Interviewer: What is the target?

Designer: A RelE/ParE family toxin from a type II toxin-antitoxin system in Eggerthellaceae, possibly just one domain. The site is mostly helical, mixing charged and hydrophobic side chains.

Interviewer: The target sequence is MASDCVVLESAREEVEGIVEYLLAVSDGPSAARSFLDSFEALLREIAANPSLHALSRLPEIAALGYRAAFMGRYAVLYFERDGRVFVAHVFHQRRDYARLV

The starting nanobody, our first baseline, is QVQLVESGGSLVQPGGSLRLSCAASGRTFSTKPIGWFRQAPGKEREFVAAISRLTGSTNYADSAKGRFTLSRDNTKNTVYLQMNSLKPDDTAVYYCAASRSYLTYDSEEDYGYWGQGTQVTVSS

Structure prediction before any mutation:
């Protein structure tokens, strides 16, 4: 990782799946590249300012300290612990985010 | 099914330059990162540098920063490591490897496919 964020295995698998999907359904690599560029930029942003985004609207998730950042059609769930940022999930808003919100 | 072949290893004088190549072959195009590692006699293999083939993002070990430069030729499916200002401490077998992940490529554990290595010797 190029940032101080820790991407948990759950989020890593979700990112890998999104990249694979975008490579499969798009003409060329530009959509996948843009997604990864945006994700890496978000990691730098939340590493510098973990409180930038609001807590999750789901009470149980918010009580655990999870915050939600939006990245185009995707939501990124993260939390801070012991001075480090942990990215727990990356979801497509229309399919996956509804289950958590 | 991915094969990685390093080339370009040679004997060079201190202060010299050398370019290593890592050619990926096989049926599957992969856009996963390529990393370079090196192993000197009696030492553990260490990370040198890596490049995302998808985004072009690079990461360099402290020992390589400022002296080594990664680049990619998309038409040849090849990654290059340009090594300048070579020192005797750079003497090692250099390996290229492909990551299992589009996202993580900073440590040896991230890599699943390895080349056979190419010898770089820096000596007067």
């Amino acid at each position: 990782m190029a940032s101080d964020c820790v991407v948990l295995e759950s989020a890593r698998e979700e990112v890998e799946g999104i990249v694979e999907y975008l490579l499969a359904v798009s003409d060329g690599p530009s959509a996948a590249r843009s997604f990864l560029d945006s994700f890496e930029a978000l990691l730098r942003e939340i590493a510098a300012n973990p409180s930038l985004h609001a807590l999750s609207r789901l009470p149980e998730i918010a009580a655990l300290g999870y915050r939600a950042a939006f990245m185009g059609r995707y939501a990124v769930l993260y939390f801070e612990r012991d001075g480090r940022v942990f990215v727990a999930h990356v979801f497509h808003q229309r399919r996956d985010y509804a289950r958590l919100v | 099914q991915v094969q990685l072949v390093e080339s370009g290893g040679s004997l060079v004088q201190p202060g010299g330059s050398l370019r290593l190549s890592c050619a990926a072959s096989g049926r599957t195009f992969s856009t996963k990162p390529i990393g370079w590692f090196r192993q000197a006699p009696g030492k553990e293999r260490e990370f040198v540098a890596a490049i995302s083939r998808l985004t072009g993002s690079t990461n360099y070990a402290d020992s390589a920063k400022g002296r080594f430069t990664l680049s990619r030729d998309n038409t040849k499916n090849t990654v290059y490591l340009q090594m300048n200002s070579l020192k005797p401490d750079d003497t090692a077998v250099y390996y290229c490897a492909a990551s299992r992940s589009y996202l993580t490529y900073d440590s040896e554990e991230d890599y699943g496919y390895w080349g056979q290595g190419t010898q770089v010797t820096v000596s007067s």

Numbering runs sequentially along each chain. How do they meet?

Designer: All structures and outcomes here are computed, not measured. In the binder's CDR2, L54 rests on target P29, A32 and R33, and T55 on target L36. In CDR3, S101 hydrogen-bonds to target E16, Y102 lies along target E16, V19, E20 and L23, and L103 meets target V7 and F39.

Interviewer: In which direction do the binder substitutions S57Y and Y105K push binding?

Designer: Downward, the prediction says. Both original residues only graze target E40, yet the variant has no reliable pose. Such faint contacts don't explain the loss.

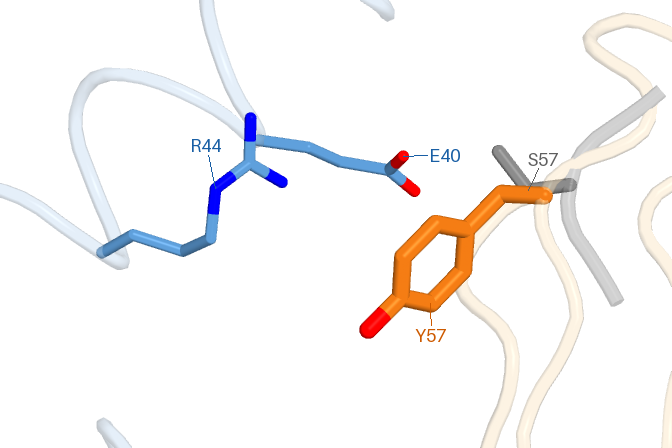
S57Y near target E40 and R44, with the old side chain gray, the new one orange and target residues blue. Here and below, any dashes link polar atoms that lie close in one sampled model; the discussion ignores those that don't recur across predictions.

Interviewer: Characterise the outcome of S101E with Y102K.

Designer: Severely impaired predicted binding, with no dependable pose. Both original residues hydrogen-bond to target E16. Glutamate may repel that acid, while lysine probably covers target V19 and L23 less well than a ring.

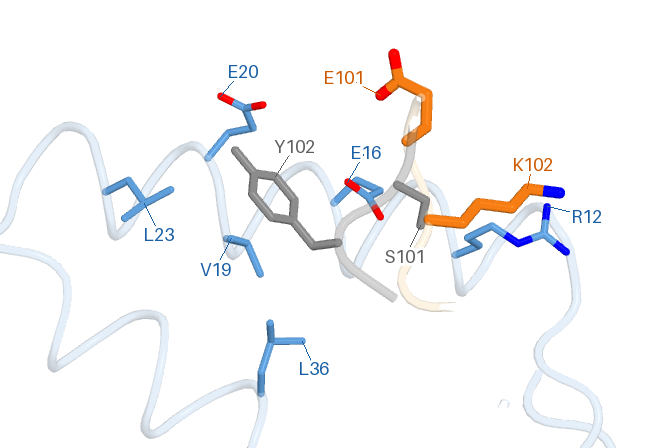
S101E and Y102K overlaid on the earlier pose, near target E16, V19 and L23.

Interviewer: Does T55D push affinity up or down?

Designer: Far down in the prediction, and the pose becomes uncertain. Threonine sits against target L36. Aspartate likely puts a charge against that leucine, close to the target's acidic D37 and E40.

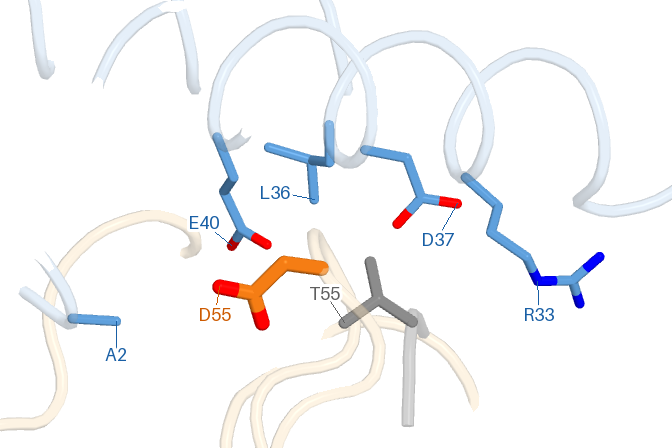
T55D overlaid on the earlier pose, near target L36, D37 and E40.

Interviewer: Which way does S101D move binding?

Designer: Nowhere much, as modelled, so serine stays. Aspartate gives up the hydrogen bond to target E16 and just brushes target R12. Binder Y105 gains a bond to R12, perhaps compensating.

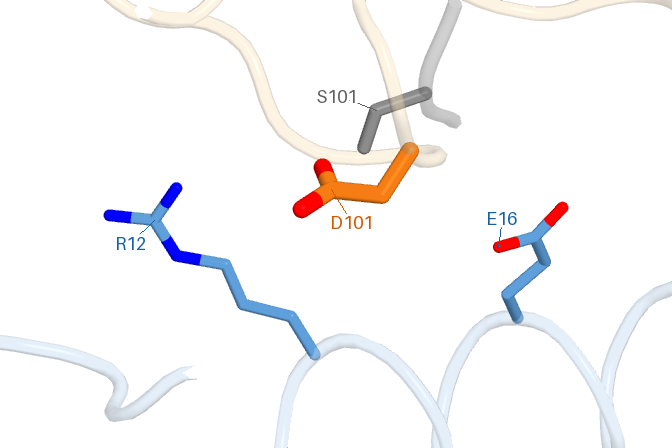
S101D beside target R12 and E16.

Interviewer: How would you characterise S101H with Y105S?

Designer: Improved predicted binding, making this the baseline. Histidine trades the bond to target E16 for packing and a hydrogen bond with target R12. Position 105 loses its faint touch on target E40, which binder S57 now bonds to. Neither substitution can take sole credit.

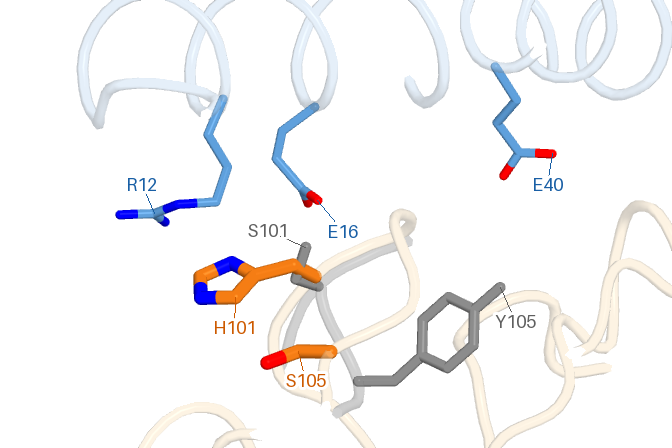
S101H and Y105S with target R12, E16 and E40.

Interviewer: Your opinion on T104W with S107N: up or down?

Designer: Predicted affinity goes up, and both carry forward. Threonine has no lasting contact, whereas tryptophan's broad ring reaches target A2 and E40. Position 107 stays clear of the target. The added surface plausibly helps, though tryptophan isn't tested alone.

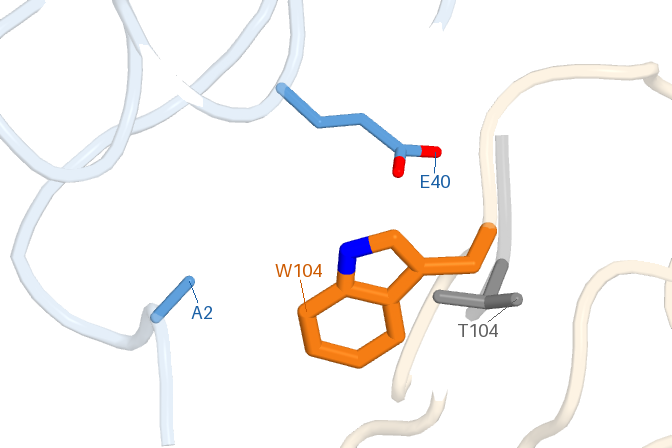
T104W with target A2 and E40.

Interviewer: Where do L54N and T55P take binding?

Designer: Sharply downward in the model, leaving no trustworthy pose. Leucine covers target A32 and R33, with a backbone bond to R33, and threonine lies against target R33, L36 and D37. Asparagine is more polar, and proline may distort the loop.

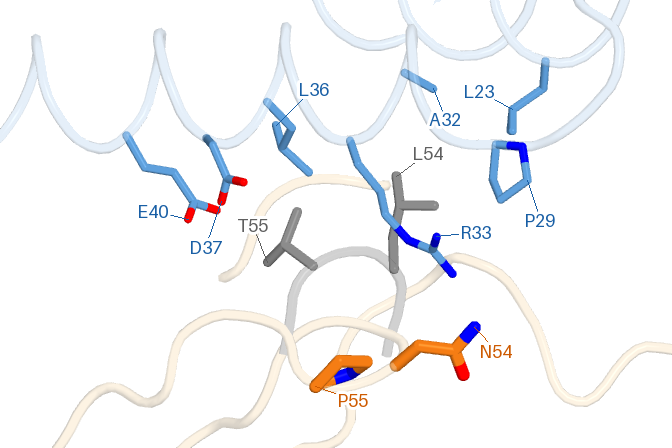
L54N and T55P overlaid on the earlier pose, near target A32, R33 and L36.

Interviewer: Characterise R100L with Y102I.

Designer: Impaired binding is predicted. Position 100 loses a marginal contact with target E16. Isoleucine keeps tyrosine's contacts with target E16 and V19 but loses target E20 and L23, suggesting it is too short.

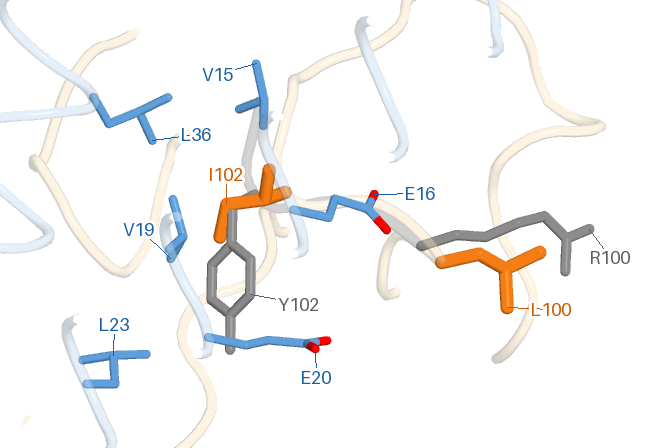
R100L and Y102I near target E16, V19, E20 and L23.

Interviewer: Does D110N raise or lower affinity?

Designer: It raises predicted affinity and joins the baseline. Either residue only skims target R12, but binder H101 gains a hydrogen bond to target E13, and binder L103 gains packing and a backbone bond with R12. Binder Y102 loses its bond to target E20. Removing the charge may let CDR3 settle differently.

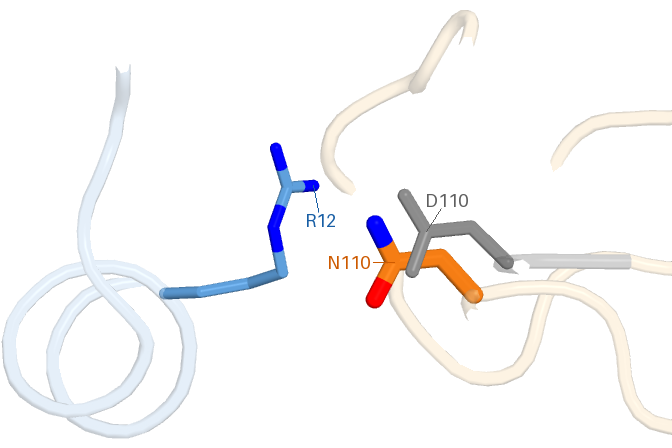
D110N beside target R12.

Interviewer: In which direction does T58K push binding?

Designer: Computed binding stays about level, and the baseline stands. Neither side chain makes lasting contact with the target, so the new charge apparently finds no partner.

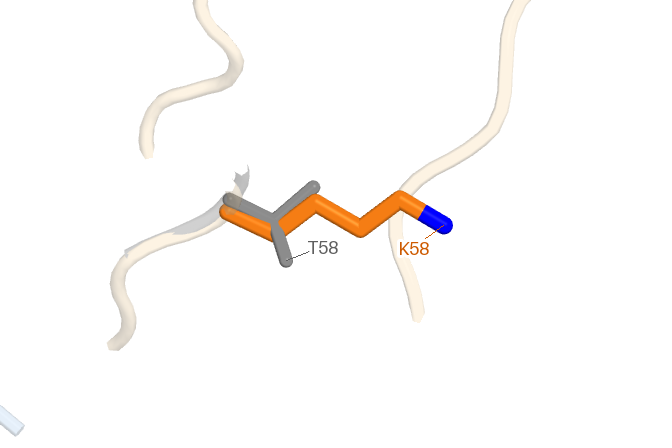
T58K, with no target residue close enough to draw.

Interviewer: What is the outcome of Y102F with G112A?

Designer: Essentially unchanged predicted binding, so neither is kept. Phenylalanine preserves the packing on target E16, V19 and L23 and the backbone bond to E16, while position 112 remains out of contact. The hydroxyl seems dispensable here.

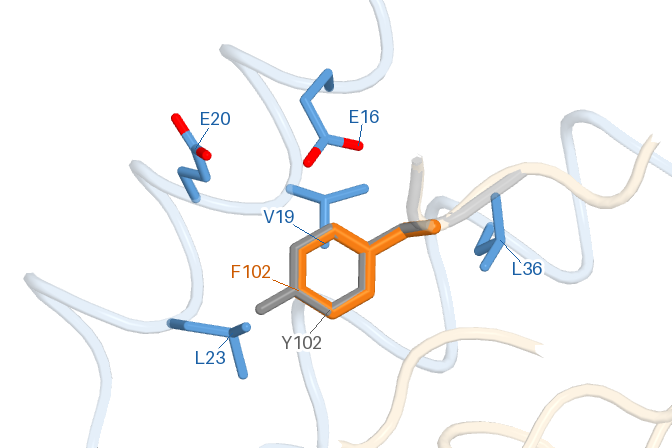
Y102F with target E16, V19 and L23.

Interviewer: Would T55Y with L103I send affinity up or down?

Designer: Well down, by prediction. Tyrosine keeps target L36 and bonds to target E40, but loses target R33 and D37. Isoleucine keeps target R12 and F39 and gains V15, but loses V7 and E40. Binder H101 also lets go of target E13. Either shape change could be responsible.

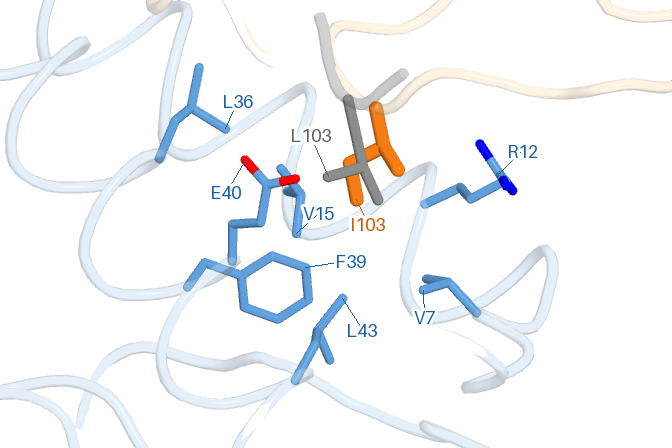
L103I among target V7, R12, V15 and F39.

Interviewer: Which way do Y102K and S105D push binding?

Designer: Steeply downward in the calculation, with no settled pose. Serine only grazes target R12, whereas tyrosine covers target V19 and L23. Both variants containing K102 fare badly, which points to the lost ring without isolating it.

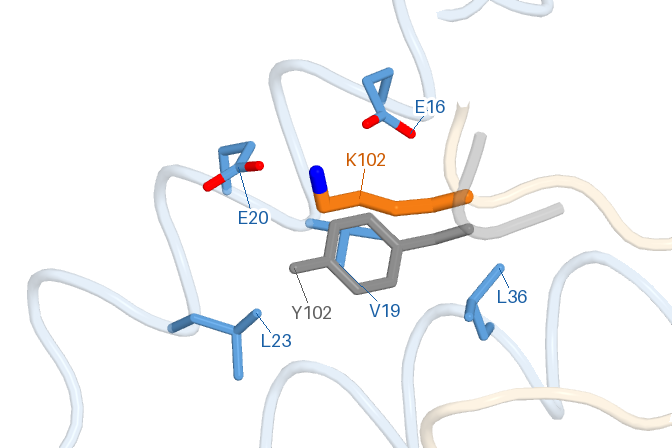
Y102K overlaid on the earlier pose, near target E16, V19 and L23.

Interviewer: Characterise L54I with L103D.

Designer: Greatly impaired binding, as modelled. Isoleucine picks up target L36 but loses target A32 and the backbone bond to target R33. Aspartate keeps only target R12, abandoning V7, F39 and E40. A carboxylate probably suits that largely hydrophobic patch poorly.

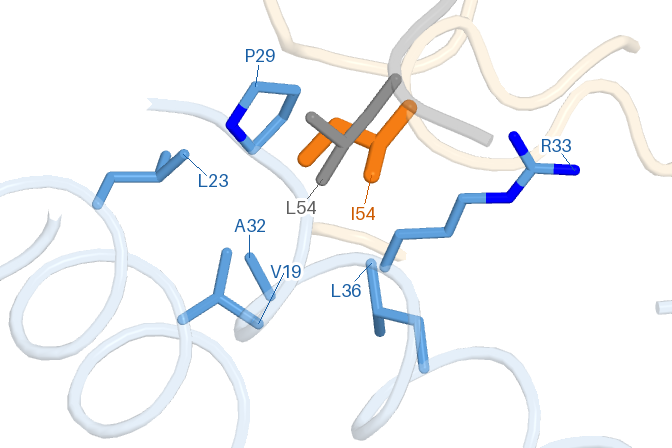
L54I near target A32, R33 and L36.

Interviewer: And your view of L54M with L103A?

Designer: Predicted affinity falls a long way, and no convincing pose emerges. Alanine is probably too small to replace leucine against target V7 and F39, and flexible methionine may fit target A32 and R33 less snugly.

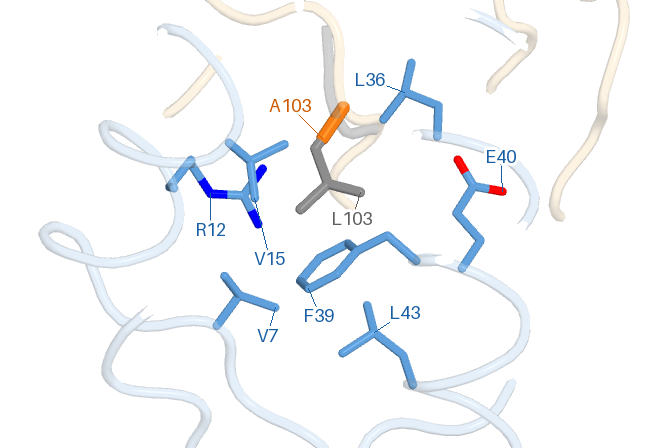
L103A overlaid on the earlier pose, near target V7 and F39.

Interviewer: In which direction do H101S and W104I move binding?

Designer: Downward, computationally. Serine hydrogen-bonds to target R12 and E16 but loses histidine's packing on them and its bond to target E13. Isoleucine retains none of tryptophan's contacts, which in this baseline are with target M1, R12 and E40. The larger rings seem to fill this space better.

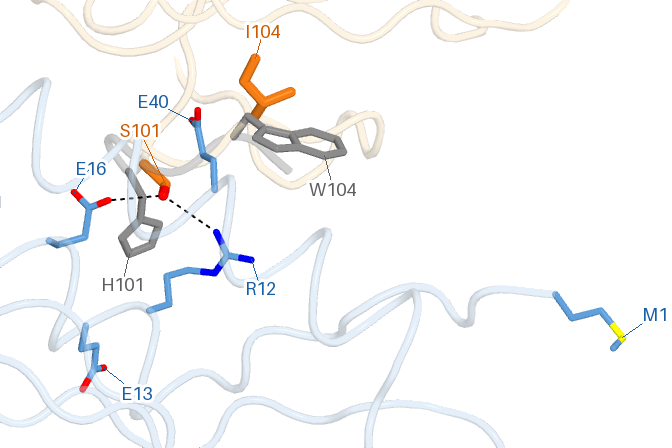
H101S and W104I with target M1, R12, E13, E16 and E40.

Interviewer: How do you characterise T55Q with L103Q?

Designer: Heavily impaired predicted binding, in a different pose. Q55 merely brushes target R33, losing L36 and D37, and Q103 holds none of leucine's contacts. Polar amides seem poor replacements against target L36, V7 and F39.

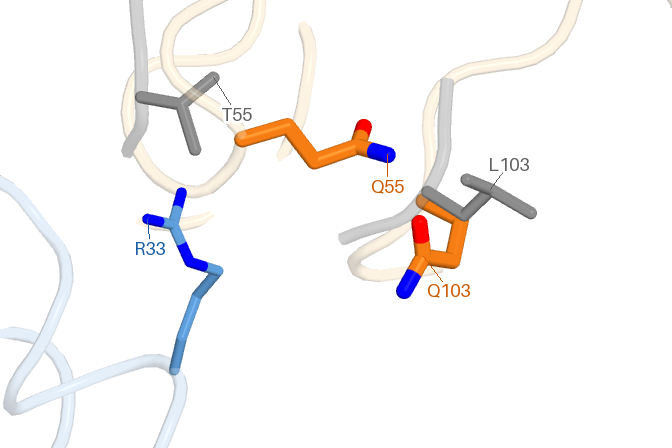
T55Q and L103Q near target R33, with the old binder overlaid on the new pose.

Interviewer: Does T55L with Y102E push affinity up or down?

Designer: Far down, the model suggests, with no credible pose. Glutamate replaces the ring on target V19 and L23 and may be repelled by target E16 and E20. Leucine may also crowd threonine's place beside target L36.

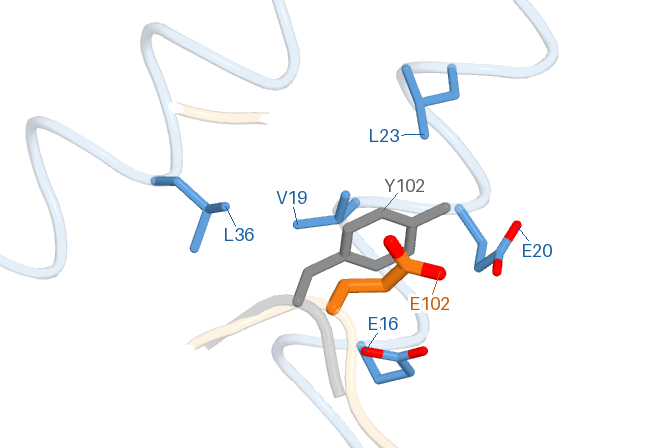
Y102E overlaid on the earlier pose, near target E16, V19, E20 and L23.

Interviewer: Which design comes out best overall?

Designer: The one carrying S101H, T104W, Y105S, S107N and D110N. It is predicted to bind far better than the start, with a confidently modelled interface that includes a salt bridge from binder K32 in CDR1 to target E16.

Its sequence is QVQLVESGGSLVQPGGSLRLSCAASGRTFSTKPIGWFRQAPGKEREFVAAISRLTGSTNYADSAKGRFTLSRDNTKNTVYLQMNSLKPDDTAVYYCAASRHYLWSDNEENYGYWGQGTQVTVSS

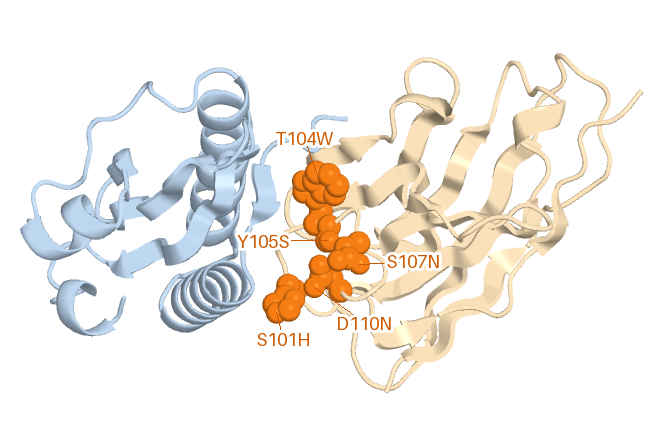
The final complex, with the target pale blue, the binder pale orange and side chains that differ from the start as orange spheres.

Interviewer: So what does this target want from a binder?

Designer: In CDR3, the predictions favor histidine at 101 among target R12, E13 and E16, tyrosine or phenylalanine at 102 over target V19 and L23, leucine at 103 against target V7 and F39, and tryptophan at 104 by target M1 and E40. Neutral asparagine beats aspartate at 110. In CDR2, they favor leucine at 54 on target A32 and R33, compact threonine at 55 on target L36, and serine at 57 bonding to target E40.

They argue against charge at 55, 102 or 103, shrinking the rings, and reshaping 54, 55 or 103, even with other hydrophobic residues. Most of that evidence comes from paired substitutions, so the clearest single warning is against aspartate at 55.